Design review: a minibinder against endonuclease NucS

The starting design is a 65-residue minibinder that lays two helices against its target, the endonuclease NucS from Bacillota.

Target sequence, which may be one domain of the protein: MQQIIDVLKTLRINPINEEFDLQAEIEKLLIAAGITHERECYLGRGNRVDFLTSNDGIAIEVKKGKPNKMQAISQLRRYSEFDRVKGIILVIEKNMDIPKILNGKPCVSLGLNKLWGIAL

Starting design: GIKKIIKKIVRKIYYYLQNKLDLLVYYIEQSGILSEDKKDELFEIRSIIKRELRKINKKAIKALN

Co-folded model of the target and the binder:
Amino acid sequence: MQQIIDVLKTLRINPINEEFDLQAEIEKLLIAAGITHERECYLGRGNRVDFLTSNDGIAIEVKKGKPNKMQAISQLRRYSEFDRVKGIILVIEKNMDIPKILNGKPCVSLGLNKLWGIAL
Amino acid sequence: GIKKIIKKIVRKIYYYLQNKLDLLVYYIEQSGILSEDKKDELFEIRSIIKRELRKINKKAIKALN
């Protein structure tokens, strides 16, 4: 999981892009790092995550705009209930304080504004 | 250019609708009125709507290129 976090921290986006532009940039980084994954991965029961890494089962969810915190946590908790999901990374424009563990699985929030504010 | 401004507005509307749909579904889920099978159906409907919104957003952005 830390390898994927370190790769995602190299994300450089200028200007601000919609969520699927972010998905394209994230996919480029994953490919360059040799991290195999599924895009728009259907987990079951109406749950679809933006990325799921094939080897470690890390779910990557991307959010932009003004997502509701309680809704977002509920969504990540549902993802954590699937055996294929071993950890969760939330990539989000403004950092969101989320639980560090959901259903015994590690969770990390990556706030793009903090990563990006120095690079501009 | 004016096309970049319009693209930005189109993207903002897209994120707004995605977030509002998620919030609406969340409130319905939290109400406790649905069985587990009906919750699963609700999530499937949300997934379908999100896919259609993504298709519309892609087409609108492409038309502005």

Binder helix 1 runs from an acidic patch at target E18, E19 and D21, past target K63 and the following loop, to the target helix carrying Q71 and R78. Binder helix 2 lies along the target stretch from E40 to R48. Below, target residues are labelled as such, and all others are the binder's. Every structure here is a computed prediction, and every outcome comes from scoring its interface, not from measurement.

Variant 1. Y15A+L23M changes two residues on helix 1. Y15 hydrogen-bonds to the backbone of target N17, E18 and E19 and rests against these residues and target K64, while L23 touches target N68. The variant scores below the starting design. A15 retains only the contact with target K64, and M23 still meets target N68. Elsewhere, R11 gains a hydrogen bond to the backbone of target E18, and K50 comes near the like charge of target K63. Losing the tyrosine's ring and hydroxyl is the likeliest cost, though the substitutions are not tested separately.

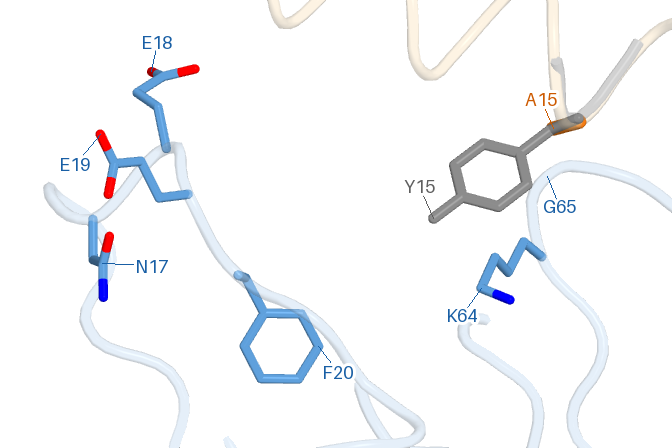
Y15A beside target N17 to F20 and K64, with the old side chain in gray, the new one in orange and target residues in blue. The close-ups each come from a single predicted structure, whose polar contacts are dashed; some don't hold up in repeat predictions, and the text doesn't count them.

Variant 2. In N19E+K58R, the original N19 hydrogen-bonds to the backbone of target K64 and leans on target P67, and K58 lies against target F20. This pair is predicted to bind more weakly than the starting design. E19 keeps the proline contact without the hydrogen bond, and R58 sits near the positive target R39. R11 also trades its salt bridge to target E18 for contacts with target E19. Glutamate lacks asparagine's hydrogen-bond donor, which may matter here, as may the repulsion at R58.

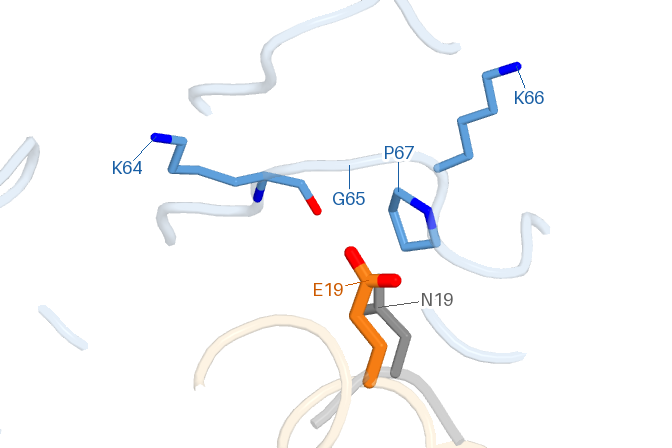
N19E beside the target loop from K64 to P67.

Variant 3. D22A+N57R alters both helices. D22 forms a salt bridge with target K63 and sits against target Q71, whereas N57 only grazes target E18. The result scores far below the starting design. No reliable bound arrangement emerges, so new contacts cannot be read. Removal of the carboxylate facing target K63 is a plausible cause, but N57R could contribute.

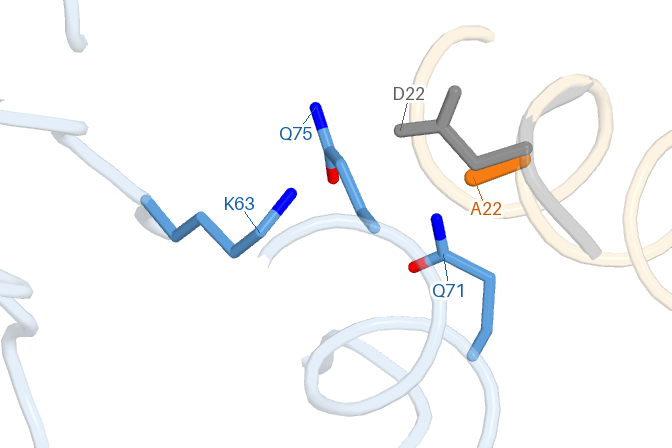
D22A laid onto the starting design's pose, with target K63, Q71 and Q75.

Variant 4. D22S+D40E puts serine in place of the aspartate paired with target K63 and lengthens D40, which touches target R45. It is expected to be a much weaker binder than the starting design, and its position on the target is uncertain. Serine is polar but short and uncharged, so it probably cannot stand in for the salt bridge. The part played by D40E is unknown.

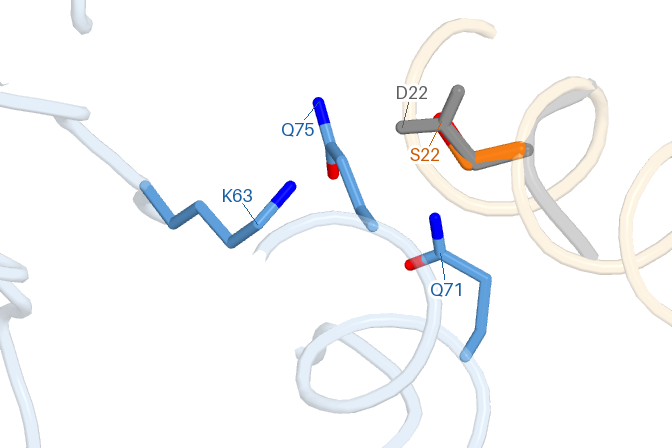
D22S superimposed on the starting pose, near target K63, Q71 and Q75.

Variant 5. N19Q+R46D extends the amide that meets target K64 and P67, and reverses the charge of R46, which lies near the positive target R78. It scores below the starting design. Q19 preserves the backbone hydrogen bond but loses target P67, D46 finds no lasting partner, and R11 loses its salt bridge to target E18. Both replacements for N19 keep only part of its contacts, suggesting that asparagine fits this loop particularly well, although each comes with a second substitution.

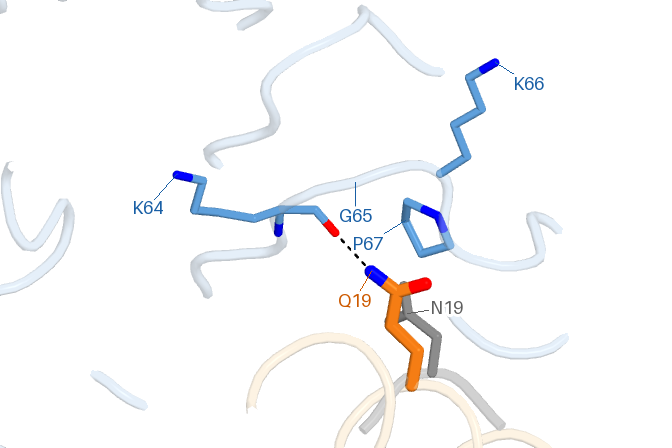
N19Q with target K64, G65, K66 and P67.

Variant 6. Y15E+D22H replaces the tyrosine lying along target N17 to E19 and the aspartate bridging to target K63. The variant is predicted to bind far more weakly than the starting design, which remains the running best. The model cannot place it with confidence. Either substitution could be responsible, since E15 would bring negative charge to an acidic patch and H22 would leave the target lysine without its countercharge.

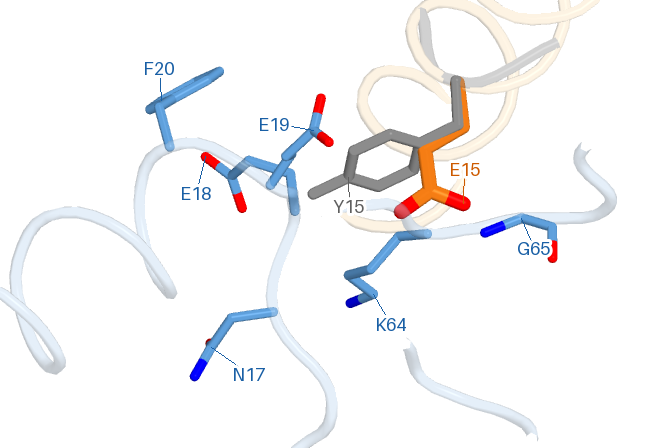
Y15E laid onto the starting pose, beside target N17 to F20, K64 and G65.

Variant 7. E36K reverses the charge of a helix 2 residue that has no persistent contact with the target. It scores about level with the starting design and is not kept. K36 likewise finds no partner, which probably explains the tolerance. The salt bridge from E29 to target R78 disappears without evident cost.

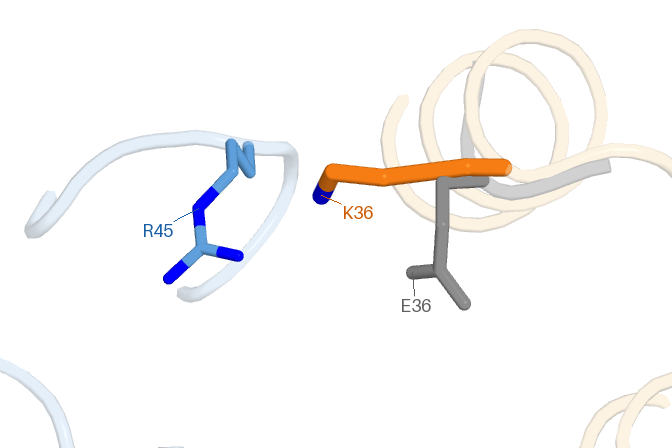
E36K shown with target R45.

Variant 8. R11Y+R54K changes two arginines: R11 forms salt bridges with target E18 and D21, and R54 pairs with target E40. Predicted binding is about the same as for the starting design, which stays the running best. Y11 rests against target E19, and K54 maintains the bridge to target E40 while approaching the positive target R39. The bridges from R11 appear replaceable, though a gain at one position could be masking a loss at the other.

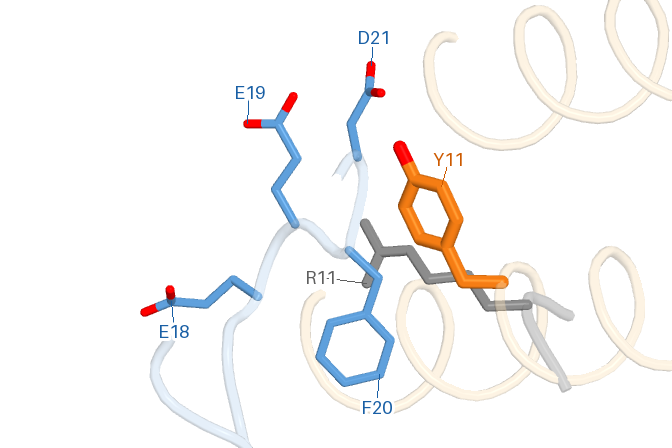
R11Y beside target E18, E19, F20 and D21.

Variant 9. R11Y+I48G again replaces the arginine paired with target E18 and D21, this time along with I48, a helix 2 residue that does not steadily touch the target. The variant scores above the starting design and becomes the running best. Y11 now lies against target F20, and G48 makes no lasting contact. Packing between aromatic rings may help, and removing the isoleucine may let the helices settle differently. The contacts do not explain the role of glycine, which usually destabilizes helices, and neither substitution can take the credit alone.

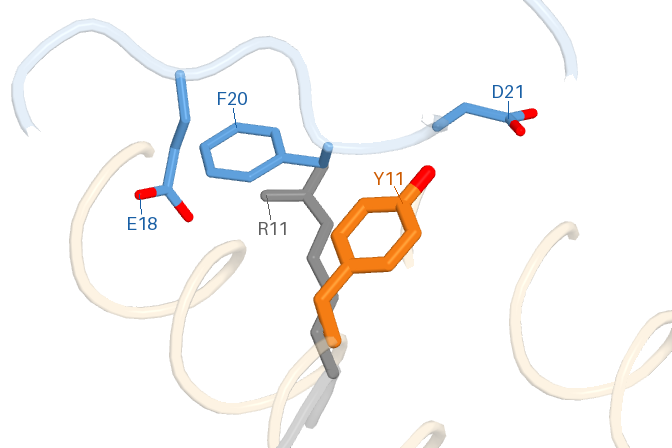
R11Y with target E18, F20 and D21.

Variant 10. R51Q neutralizes a helix 2 arginine that lies against target R48, another positive side chain. It is predicted to bind more tightly than the running best and is carried forward. Q51 still touches target R48, while E29 loses its bridge to target R78. The likely benefit is relief of repulsion: glutamine is long and polar enough to hold the contact without bringing a like charge.

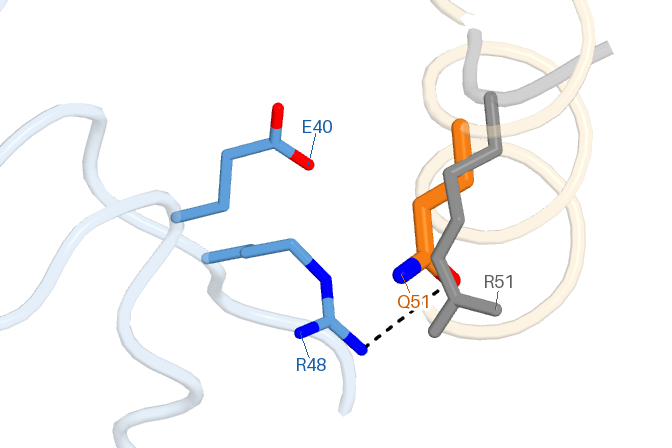
R51Q near target E40 and R48.

Variant 11. K50H+R54Y replaces K50, which just brushes target Q75, and R54, which lies against target E40 and forms a salt bridge with it. The pair is expected to be a weaker binder than the running best. H50 has no stable contact and Y54 only skims target Q23 and R39, although S47 gains a contact with target G46. Loss of the bridge probably matters, which would fit variant 8, where lysine preserves it. An effect of K50H cannot be excluded.

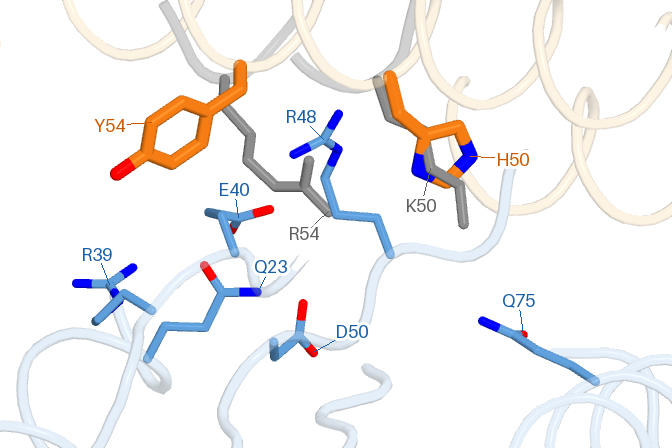
K50H+R54Y with target Q23, R39, E40, R48, D50 and Q75.

Variant 12. K4H changes a residue early in helix 1 that has only a glancing contact with target N17. The score is essentially that of the running best, so K4 stays. H4 lightly touches target E18 and F20. Neither side chain seems engaged enough at this edge of the interface to make a difference.

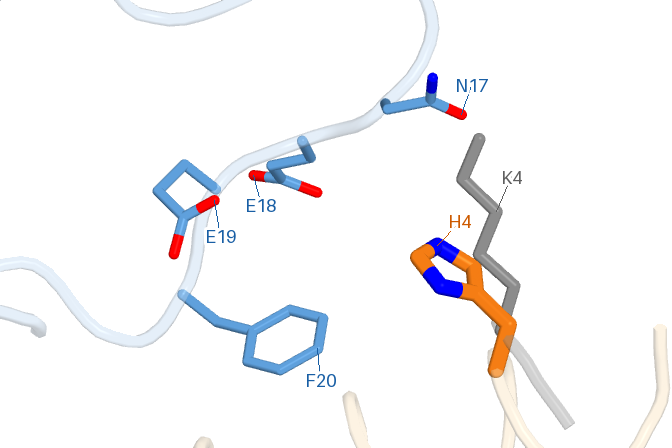
K4H beside target N17 to F20.

Variant 13. F43Y adds a hydroxyl to the helix 2 ring that sits against target G46 and R78. It is predicted to bind about as tightly as the running best and is not adopted. Y43 touches the same residues. The ring probably supplies what this spot uses, a flat face against glycine and arginine, and the hydroxyl adds no evident interaction.

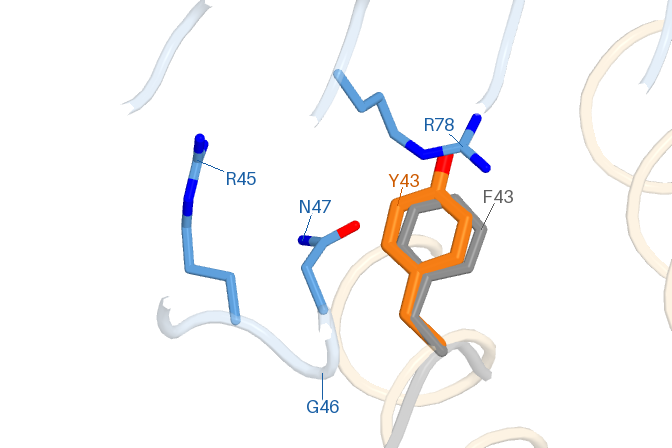
F43Y with target R45, G46, N47 and R78.

Variant 14. D22M changes only the aspartate that pairs with target K63 and touches target Q71. This variant scores far below the running best, and no dependable model of the complex results. Methionine offers hydrophobic bulk but no charge to complement the lysine. Here the loss traces to position 22 alone. Together with the similar outcomes of the variants carrying alanine, serine and histidine there, it suggests that the salt bridge anchors the binder.

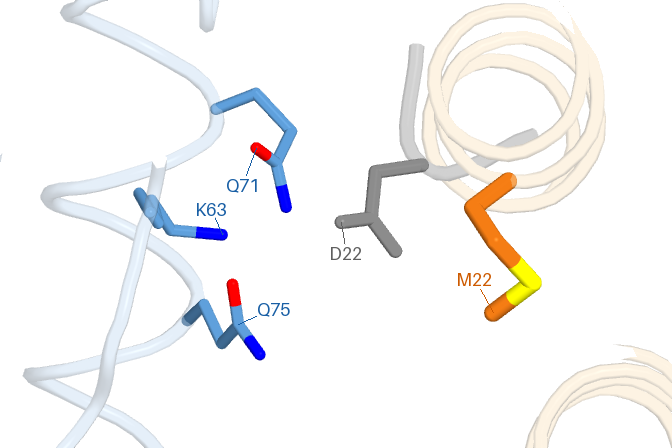
D22M laid onto the earlier design's pose, with target K63, Q71 and Q75.

Variant 15. E44T+Q51W alters two contacts on helix 2. E44 lies against target Y42 and G46, hydrogen-bonding to the tyrosine and to the glycine's backbone, and Q51 touches target R48. Compared with the running best, a weaker binder is expected. T44 scarcely reaches target G46, and W51 has no consistent partner. Threonine is probably too short to make the glutamate's hydrogen bonds, and tryptophan may fit poorly beside target R48. Either loss could explain the result.

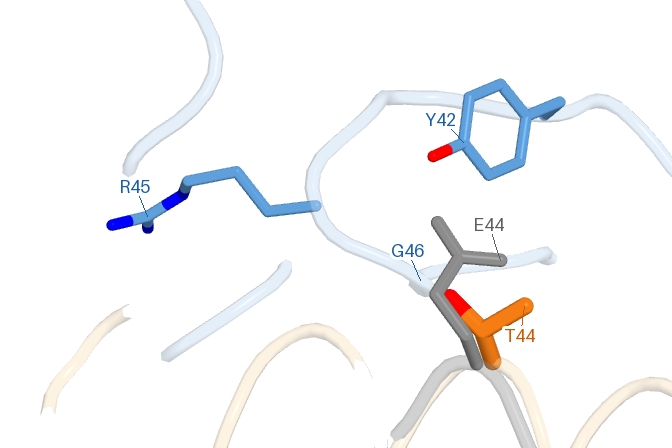
E44T beside target Y42, R45 and G46.

Variant 16. R46E+S47D places two acids side by side on helix 2. In the running best, R46 makes only slight contact with target G46 and N47, and S47 hydrogen-bonds to target R48. The variant is predicted to bind more tightly and takes over as the running best. D47 forms a salt bridge with target R48 and nestles against it and target G46, while E46 has no steady partner. E29 regains its bridge to target R78, and E44 adds a contact with target R45. The D47 bridge is the most direct explanation, but removing a positive charge near this arginine-rich surface may also help, so the credit belongs to the pair.

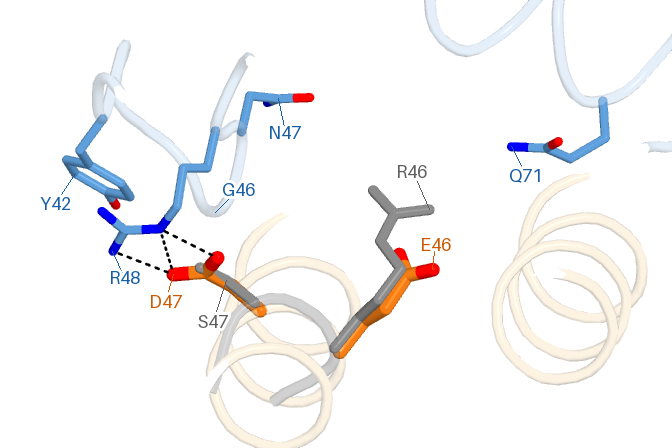
R46E+S47D with target Y42, G46, N47, R48 and Q71.

Variant 17. E29Q turns the helix 1 glutamate that bridges to target R78 into a neutral amide. It scores on a par with the running best, and E29 is retained. Q29 holds no regular contact with the target. The bridge therefore seems to contribute little, perhaps because water competes for it, which agrees with its harmless disappearance in variant 7.

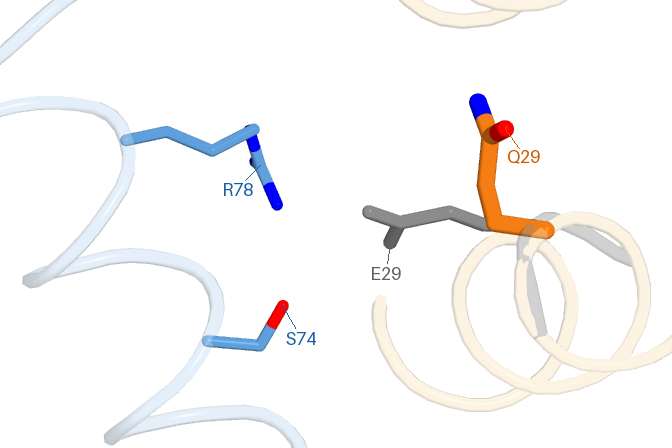
E29Q near target S74 and R78.

Variant 18. E36Q removes the charge from E36, which still has no settled partner on the target. Predicted binding is about unchanged, and the running best stands. Q36 makes no lasting contact either. Acidic, basic and neutral side chains all fare alike here, as expected of a position outside the interface.

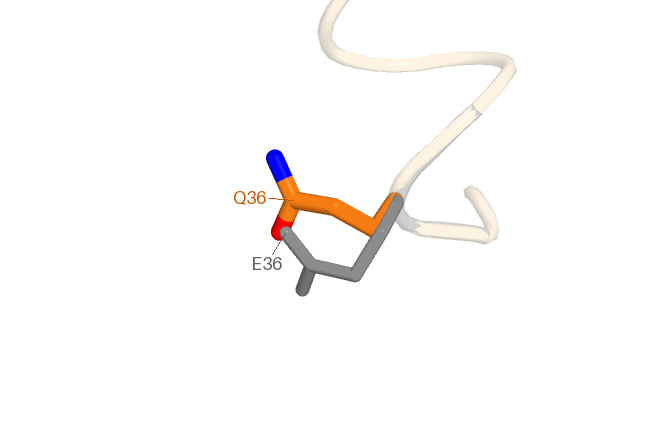
E36Q, with no target residue close enough to be drawn.

The best design overall is variant 16, which carries R11Y+R46E+S47D+I48G+R51Q. It scores far above the starting design, and its interface is predicted with confidence.

Final design: GIKKIIKKIVYKIYYYLQNKLDLLVYYIEQSGILSEDKKDELFEIEDGIKQELRKINKKAIKALN

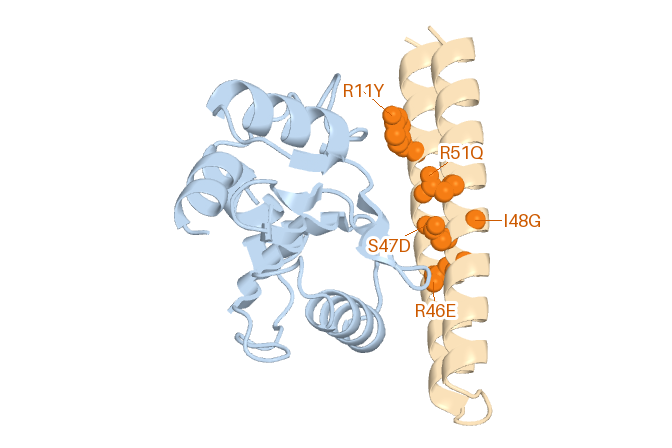
The final complex, with the target in pale blue, the binder in pale orange and the side chains that differ from the start as orange spheres.

On helix 1, the predictions most clearly favor aspartate at position 22, opposite target K63. With less certainty, because the evidence comes from paired substitutions, they favor tyrosine at 15 and asparagine at 19, which combine packing with hydrogen bonds to the backbone of target F20 and K64, respectively, in the final model. Tyrosine at 11 lies against target F20 and D21, though its gain appears only together with G48. Y26 rests on target M70, Q71 and S74, but is never varied.

On helix 2, the predictions favor acidic or neutral polar side chains facing the target stretch from Y42 to R48: glutamate at 44 for its reach and hydrogen bonds, aspartate at 47 alongside glutamate at 46, and glutamine at 51. Position 43 accepts phenylalanine or tyrosine, and position 54 appears to want a positive charge for target E40. The substitutions tried at binder positions 4, 29 and 36 make little difference. The predictions argue against removing the acid at 22, stripping the ring from 15, shortening the side chain at 44, or setting a positive charge against target R48.